# Antibody Fv variants against bacterial LL-diaminopimelate aminotransferase

Target, bacterial LL-diaminopimelate aminotransferase: MRATIDYYLENARIIREGLEGAGYKVFGGVNAPYIWLKTPGAMKSWDFFDQLMREAHVVGTPGAGFGAHGEGYFRLTAFATRENTEKAIERIKAGM

Starting Fv, with heavy (HC) and light (LC) chains each numbered sequentially: VH: EVQLQQSGAELVKPGASVKLSCKASGYTFTDSHMHWVKQRPGRGLEWIGRIYVKRGWTKYNLKFKSKATLTVDKPSSTAYMQLSSLTSEDSAVYYCARDLISTGSPMDYWGQGTTLTVSS VL: QAVVTQESALTTSPGETVTLTCRSSTGAVTTFHYPNWVQEKPRHLFTGLIGGTSNRYPGVPARFSGSLIGNKAALTITGAQTEDEAIYFCALTDNLIPVFGGGTKLTVL

In silico complex, binder last:
Amino acid sequence: MRATIDYYLENARIIREGLEGAGYKVFGGVNAPYIWLKTPGAMKSWDFFDQLMREAHVVGTPGAGFGAHGEGYFRLTAFATRENTEKAIERIKAGM
Amino acid sequence: EVQLQQSGAELVKPGASVKLSCKASGYTFTDSHMHWVKQRPGRGLEWIGRIYVKRGWTKYNLKFKSKATLTVDKPSSTAYMQLSSLTSEDSAVYYCARDLISTGSPMDYWGQGTTLTVSS
Amino acid sequence: QAVVTQESALTTSPGETVTLTCRSSTGAVTTFHYPNWVQEKPRHLFTGLIGGTSNRYPGVPARFSGSLIGNKAALTITGAQTEDEAIYFCALTDNLIPVFGGGTKLTVL
Repeated sequence: MRATIDYYLENARIIREGLEGAGYKVFGGVNAPYIWLKTPGAMKSWDFFDQLMREAHVVGTPGAGFGAHGEGYFRLTAFATRENTEKAIERIKAGM
Repeated sequence: EVQLQQSGAELVKPGASVKLSCKASGYTFTDSHMHWVKQRPGRGLEWIGRIYVKRGWTKYNLKFKSKATLTVDKPSSTAYMQLSSLTSEDSAVYYCARDLISTGSPMDYWGQGTTLTVSS
Repeated sequence: QAVVTQESALTTSPGETVTLTCRSSTGAVTTFHYPNWVQEKPRHLFTGLIGGTSNRYPGVPARFSGSLIGNKAALTITGAQTEDEAIYFCALTDNLIPVFGGGTKLTVL
């Protein structure tokens, strides 16, 4: 149980640093395997979802899926393998 | 107590390169991006690029992508900007500006500026 | 590429409230443009004032506030002082790249 959580928290650190380095405003991902970002510019969260899926092969949760207060935010999870987490961040850095 | 100390004025010839420095103190250097900004009279401010200090990853304004190269030296807490193939259009004051990641404080502290003069 | 537009000059008097604005050519300014305000005083003295629309940086006087007004970012100085005479730049982030406005010269007479 604890070793599995530590694995996902390290995935969260990888995601957080990758997004910070790309210039995203990032929240969470320290003590929980969920990372939030603000979508760039005036992009709506569902448009950002579509862009991530097409360009980086990444699926997350648009903030609008949590209600109107979530619009303009996007949530990523850290539950993938280490290898897939690293590939996803490389695609985000390259394609965004 | 946060300070960004920039290197002194430079007088260089067209076609040369120059490397400007920005020494940071009073905060955790790796908890930041460092931005570089160009100011010419009557032209306002132009953002050149930023470097993510922890990993050395850079993002450039497309206008400056072939002109500027940003690096850091973590042990000395110093950021660098190299400008290549200098022309008179590169004569300007150049600033470094801190972006502290933990507080989300883009460009809160600025260096004093380095004046670059490119003359034939 | 977005064009960021500010008033070129404004004049106020000590004790008055003045508002500087910052507009984007691409549409309404939102919190996701990360509006950021910077003050330039003589001898190239640059100081960050506000980031993320309204977050006043440590040490910045309380008379400075940031907001969104209509479709623009705004910097309001409530009770302007003579030392507030300066040039004020805004920056709006477009596609992860900050774009500076032309700056507003504020005169306090």

All structures and outcomes here are computed rather than measured, with each effect judged by comparing predicted interfaces.

## Step 1: HC H33F

HC His33, in CDR-H1, hydrogen-bonds to the backbone of target Glu20. With H33F in place, the binder is predicted to fall far short of the starting design, which remains the running best.

The variant cannot be placed on the target with confidence. Phenylalanine has no ring nitrogen, so loss of the hydrogen bond is a plausible cause.

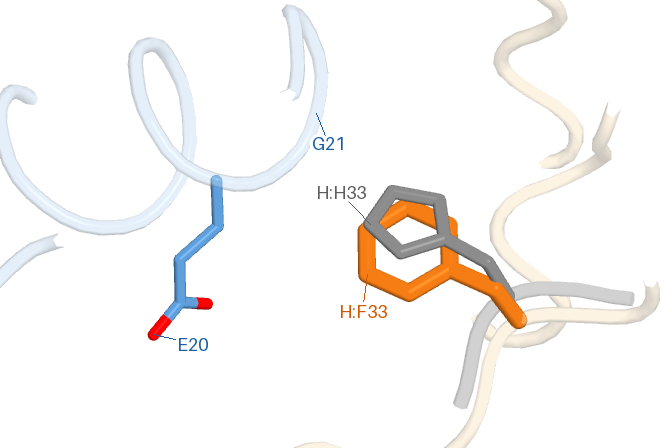
HC H33F is overlaid on the earlier pose, with the old side chain gray, the new one orange, and target Glu20 and Gly21 blue. Only one of the repeated predictions is pictured each time, with dashes for its possible hydrogen bonds; the description keeps to bonds found in a majority of the models.

## Step 2: LC Y34R

LC Tyr34, in CDR-L1, rests against target Lys25. According to the prediction, Y34R makes the binder worse at holding the target, and the change is dropped.

No reliable pose emerges. An aromatic ring suits the long lysine side chain, whereas arginine probably brings charge repulsion.

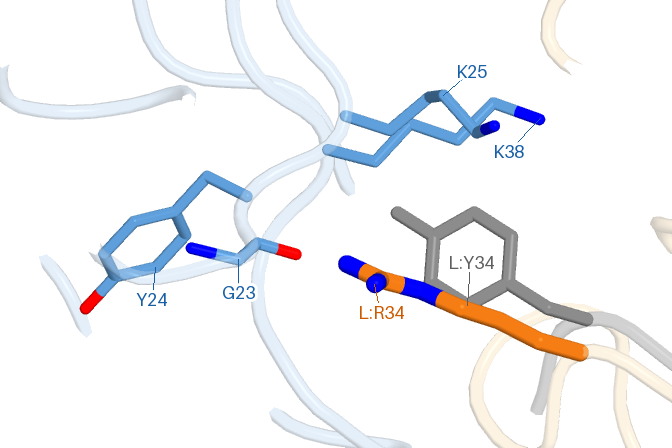
LC Y34R is overlaid on the earlier pose near target Tyr24, Lys25 and Lys38.

## Step 3: HC Y52D and LC Y34F

HC Tyr52, in CDR-H2, lies against target Glu20 and Gly21 and hydrogen-bonds to that glutamate; LC Tyr34 touches target Lys25. After Y52D and Y34F, the predicted affinity is much lower, and neither is kept.

The binding geometry is uncertain. Replacing a ring with an acid beside target Glu20 seems the likelier problem, though the changes are not tested separately.

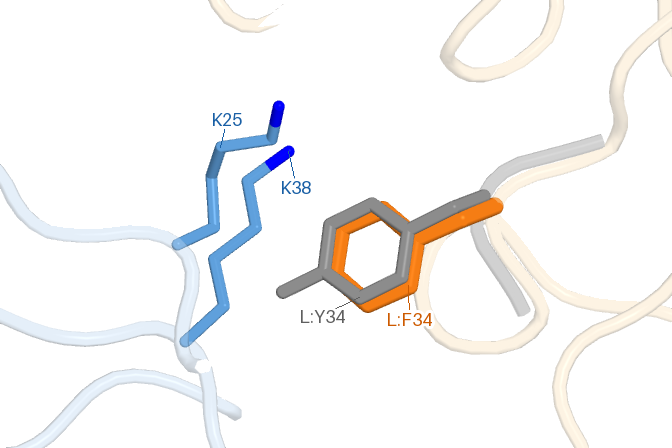
LC Y34F is superimposed on the earlier pose beside target Lys25 and Lys38.

## Step 4: HC G104E and LC Y34W

HC Gly104, in CDR-H3, only grazes target Lys25, which LC Tyr34 leans on. Scoring G104E with Y34W suggests better predicted binding, and this variant becomes the running best.

HC Glu104 lies along target Lys38 and forms a salt bridge with it. LC Trp34 stays against target Lys25, which gains a salt bridge from HC Asp99. Pairing these lysines with acids may explain the gain, but this step isolates neither change.

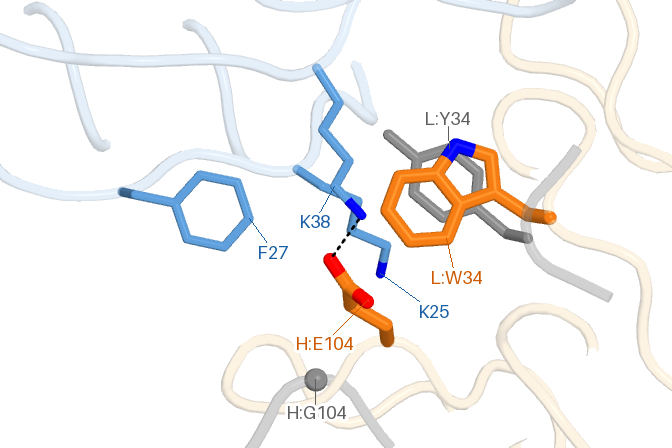
LC Y34W and HC G104E appear with target Lys25, Phe27 and Lys38.

## Step 5: HC K54F and LC F32S

HC Lys54, in CDR-H2, forms a salt bridge with target Glu17. LC Phe32, in CDR-L1, touches target Lys38, Gly41, Gly72 and Tyr73, and shares a backbone-to-backbone hydrogen bond with that Gly41. If the binder takes on K54F and F32S, its engagement is expected to be enhanced. Both carry forward.

LC Ser32 keeps the contacts with target Gly41 and adds a hydrogen bond to the backbone of target Thr39. HC Phe54 and Arg55 rest on target Glu17, and HC Tyr52 shifts there from target Glu20. The target loop's backbone may favor a polar partner, although either change could be responsible.

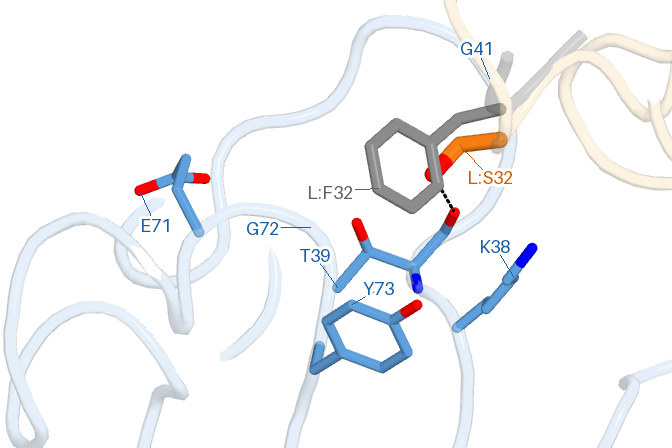
LC F32S appears among target Lys38, Thr39, Gly41, Gly72 and Tyr73.

## Step 6: HC F54K, HC W57Y and LC S32N

HC Phe54 touches target Glu17, and HC Trp57, also in CDR-H2, covers target Gly18, Gly21 and Lys93. LC Ser32 bonds to the backbone of target Thr39 and Gly41. In the modelled complex, the combination of F54K, W57Y and S32N is affinity-enhancing, and it becomes the running best.

LC Asn32 retains serine's bonds and also bonds to the backbone of target Gly72. HC Tyr57 touches target Gly21 and Lys93, the restored HC Lys54 touches target Glu17, and HC Tyr52 bonds to target Glu20 again. Asparagine's longer amide side chain plausibly helps by bridging separate target loops, though its share is unresolved.

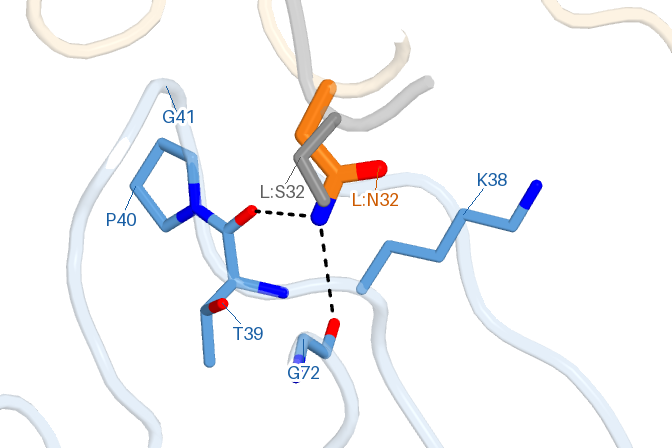
LC S32N is shown with target Thr39, Pro40, Gly41 and Gly72.

## Step 7: HC Y57F and LC N32S

HC Tyr57 contacts target Gly21 and Lys93, while LC Asn32 bonds to the backbone of target Thr39, Gly41 and Gly72. With Y57F and N32S in place, the modelled binder appears to underperform the running best, so both are discarded.

HC Phe57 keeps the same neighbors, but LC Ser32 bonds only to target Gly41. The lost backbone bonds are the more visible explanation, although the missing tyrosine hydroxyl may matter too.

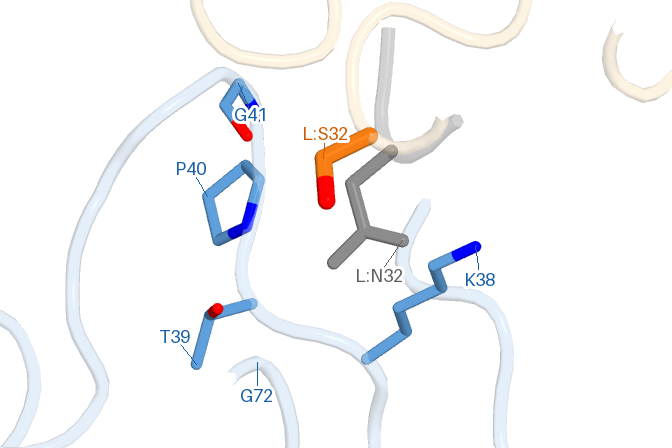
LC N32S is shown beside target Thr39, Gly41 and Gly72.

## Step 8: LC N32S and LC T93I

LC Asn32 links target Thr39 and Gly72, whereas LC Thr93, in CDR-L3, has no lasting target contact. According to the prediction, N32S with T93I makes the binder worse at holding the target. The running best stands.

LC Ser32 again lacks those links, LC Ile93 finds no steady partner, and HC Glu104 no longer lies closely along target Lys38. The shared serine in this step and the previous one suggests that asparagine is preferred.

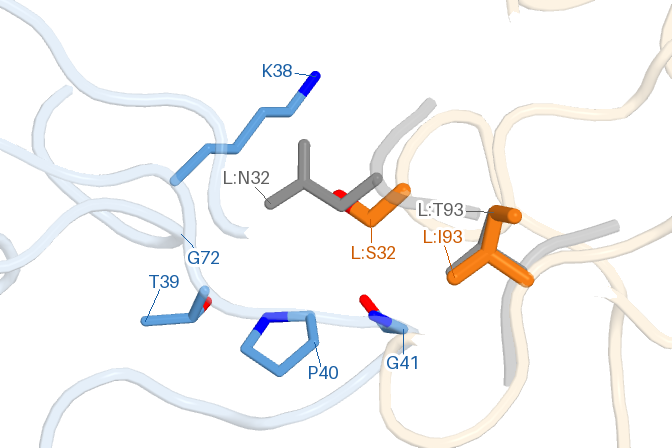
LC N32S and T93I are drawn with target Lys38, Thr39, Gly41 and Gly72.

## Step 9: LC W34Y

LC Trp34 sits against target Lys25. After W34Y, the computed affinity is higher, and this return to the starting residue enters the running best.

LC Tyr34 touches both target Lys25 and Lys38, so the smaller ring probably fits these lysines better. Since tyrosine beats tryptophan directly, the gain in step 4 most likely comes from HC G104E.

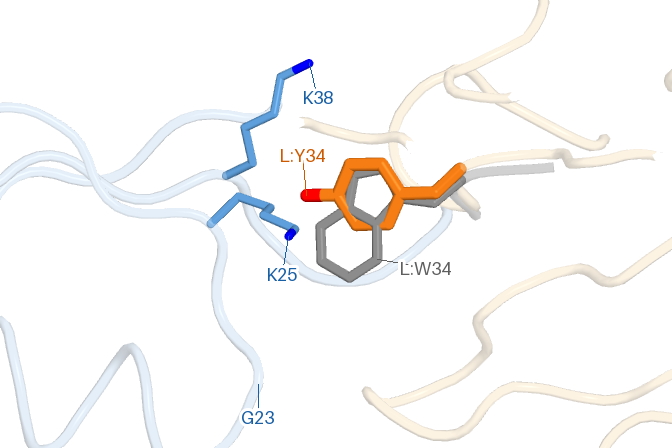
LC W34Y is drawn with target Gly23, Lys25 and Lys38.

## Step 10: HC D99E, HC I101T and HC P106S

In CDR-H3, HC Asp99 forms a salt bridge with target Lys25, HC Ile101 touches target Glu20, and HC Pro106 has no consistent contact. Scoring D99E, I101T and P106S suggests roughly unchanged predicted binding, and none is adopted.

HC Glu99 preserves the bridge, HC Thr101 only brushes target Glu20 and Lys25, and HC Ser106 remains unengaged. HC Ser105 gains a backbone hydrogen bond with target Lys25. The changes may each be tolerated, or their effects may cancel.

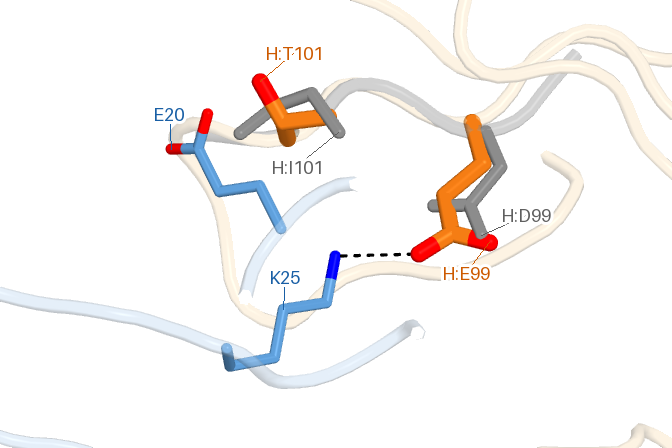
HC I101T and D99E appear with target Glu20 and Lys25.

## Step 11: HC R55K and LC N32D

HC Arg55, in CDR-H2, forms a salt bridge with target Glu17 near the like-charged target Arg13. LC Asn32 bonds to the backbone of target Thr39, Gly41 and Gly72. If the binder takes on R55K and N32D, its engagement is predicted to be severely impaired. Neither is kept.

LC Asp32 trades the backbone bonds for a salt bridge with target Lys38. HC Lys55 loses its bridge yet stays near target Arg13, and the bridge from HC Asp99 to target Lys25 also disappears. Both changes look conservative, but aspartate lacks the amide's hydrogen-bond donor and lysine lacks arginine's broad charged group, so either could contribute.

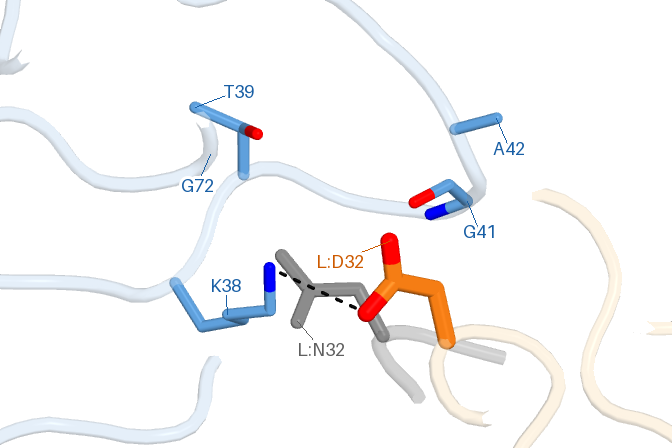
LC N32D appears with target Lys38, Thr39, Gly41 and Gly72.

## Step 12: HC R50L and LC L96V

HC Arg50, in CDR-H2, hydrogen-bonds to the backbone of target Ala22. LC Leu96, in CDR-L3, nestles against target Tyr24 and Pro40. In the modelled complex, R50L with L96V is strongly affinity-reducing, and the pair is dropped.

HC Leu50 merely skims target Gly21, while LC Val96 keeps leucine's neighbors and adds target Gly23. Elsewhere, HC Tyr57 loses a hydrogen bond to target Lys93. Removal of the arginine's backbone bond seems the likelier cause.

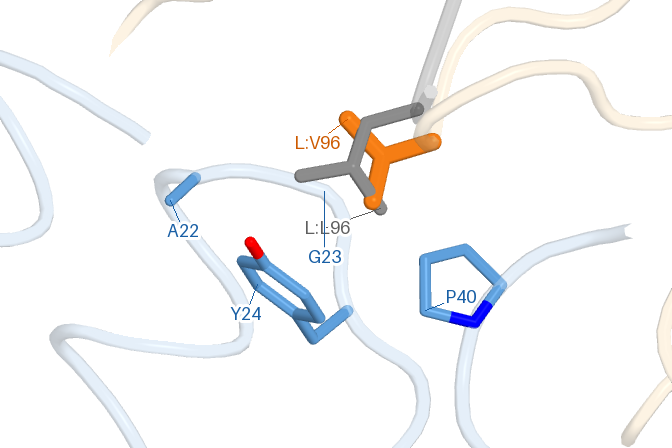
LC L96V is shown with target Gly23, Tyr24 and Pro40.

## Step 13: HC Y57N and LC H33D

HC Tyr57 lies against target Gly21 and Lys93, hydrogen-bonding to the latter. LC His33, in CDR-L1, touches target Gly41 and Ala42. With Y57N and H33D in place, the binder is predicted to trail far behind the running best, which is retained.

The pose is too uncertain to read contacts from. Both changes replace rings with small polar groups, so lost packing is one possible reason.

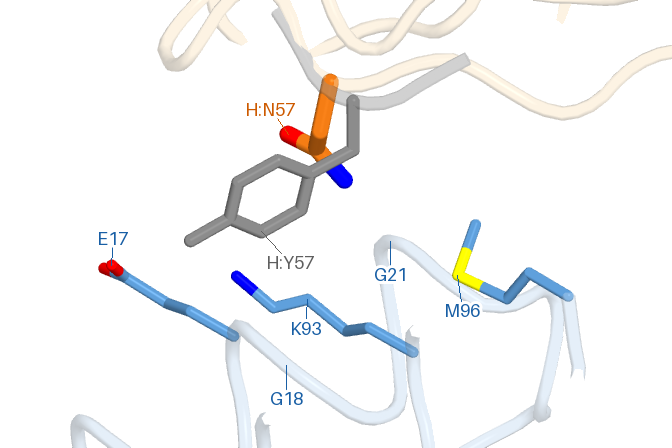
HC Y57N is overlaid on the earlier pose near target Gly18, Gly21 and Lys93.

## Step 14: LC Y34R and LC L96R

LC Tyr34 contacts target Lys25 and Lys38, and LC Leu96 contacts target Tyr24 and Pro40. According to the prediction, Y34R with L96R makes the binder much worse at holding the target. Both are discarded.

No dependable placement is found. Extra positive charge near the lysines is probably unfavorable, but Y34R already hurts in step 2, so the cost of L96R is unclear.

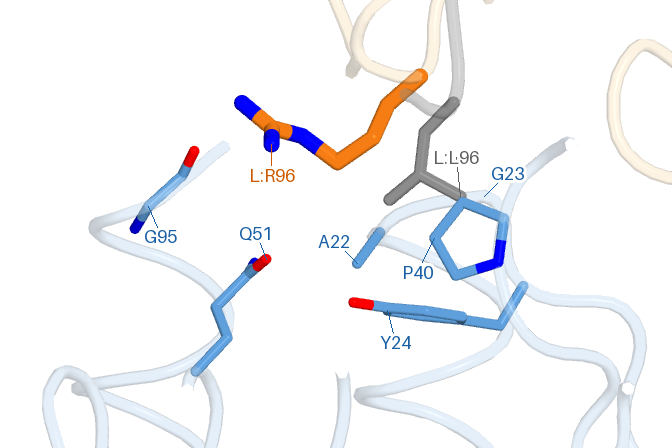
LC L96R is superimposed on the earlier pose near target Gly23, Tyr24 and Pro40.

## Step 15: HC R50T and HC I101R

HC Arg50 bonds to the backbone of target Ala22, and HC Ile101 rests on target Glu20. After R50T and I101R, the computed affinity is far lower, leaving the running best unchanged.

HC Thr50 makes no stable contact, and HC Arg101 only brushes target Glu20, Gly23 and Lys25. HC Lys59 loses its packing against target Met96, as does LC Leu96 against target Pro40. As in step 12, a shorter residue at HC 50 probably cannot reach the backbone, though the new arginine may add a penalty.

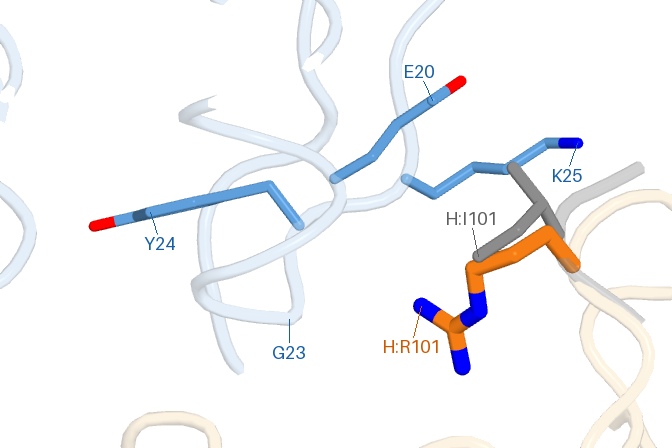
HC I101R is drawn with target Glu20, Gly23, Tyr24 and Lys25.

## Step 16: HC K59S, HC I101Y and LC Y34L

HC Lys59, in CDR-H2, touches target Met96 and bonds to its backbone. HC Ile101 meets target Glu20, and LC Tyr34 meets target Lys25 and Lys38. Scoring K59S, I101Y and Y34L suggests poorer predicted binding, and none carries forward.

HC Tyr101 still touches target Glu20, but HC Ser59 loses target Met96 and LC Leu34 loses target Lys38. Reduced reach at these last two positions may explain the decline.

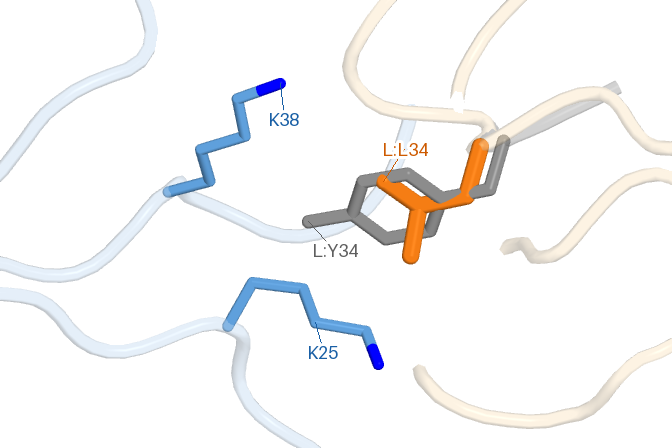
LC Y34L is shown with target Lys25 and Lys38.

## Step 17: HC Y52V and LC A28G

HC Tyr52 spans target Glu17, Glu20 and Gly21, hydrogen-bonding to that Glu20. LC Ala28, in CDR-L1, scarcely reaches target Ala42. If the binder takes on Y52V and A28G, its engagement is expected to be greatly impaired, and neither is adopted.

The prediction does not settle on a trustworthy pose. Given the alanine's marginal contact and the similar result in step 3, losing the tyrosine is the probable cause.

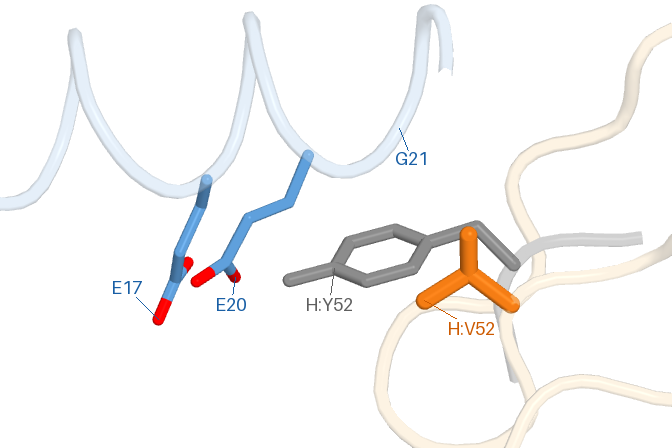
HC Y52V is overlaid on the earlier pose beside target Glu17, Glu20 and Gly21.

## The overall best design

The variant from step 9 ranks highest, differing from the start by HC W57Y, HC G104E and LC F32N. Its predicted binding is far better than the starting design's, and its interface is modelled with confidence.

Final sequence: VH: EVQLQQSGAELVKPGASVKLSCKASGYTFTDSHMHWVKQRPGRGLEWIGRIYVKRGYTKYNLKFKSKATLTVDKPSSTAYMQLSSLTSEDSAVYYCARDLISTESPMDYWGQGTTLTVSS VL: QAVVTQESALTTSPGETVTLTCRSSTGAVTTNHYPNWVQEKPRHLFTGLIGGTSNRYPGVPARFSGSLIGNKAALTITGAQTEDEAIYFCALTDNLIPVFGGGTKLTVL

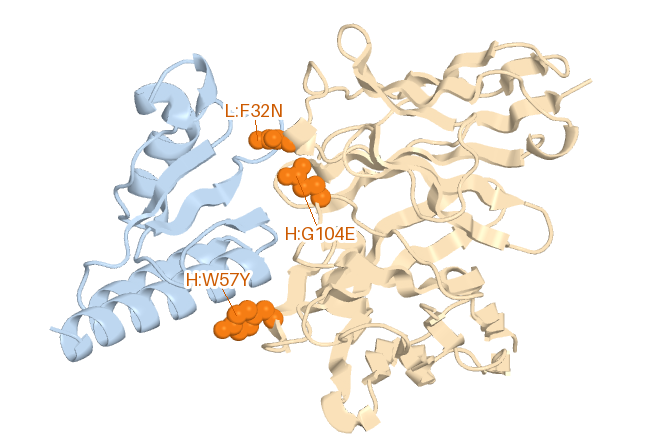
The whole final complex shows the target in pale blue and the binder in pale orange, with side chains that differ from the start as orange spheres.

## What this target wants from a binder

Along the target helix from Glu17 to Ala22, the predictions favor rings and hydrogen-bond donors: HC His33, Arg50, Tyr52 and Tyr57. HC Arg55 pairs with target Glu17, and HC Lys59 reaches target Met96. Of these, only HC His33 is tested alone.

Around target Lys25 and Lys38, they favor acids at HC 99 and 104, with tyrosine ahead of tryptophan or arginine at LC 34. At the target loops, they favor asparagine at LC 32, whose amide bonds to the backbone of target Thr39 and Gly72. LC His33 covers target Gly41 and Ala42, while an aliphatic residue at LC 96 suits target Tyr24 and Pro40.

The predictions argue against adding positive charge near the target lysines, shortening HC Arg50, removing the ring at HC 52 or 57, and giving up hydrogen bonds to the target backbone, even in exchange for a salt bridge.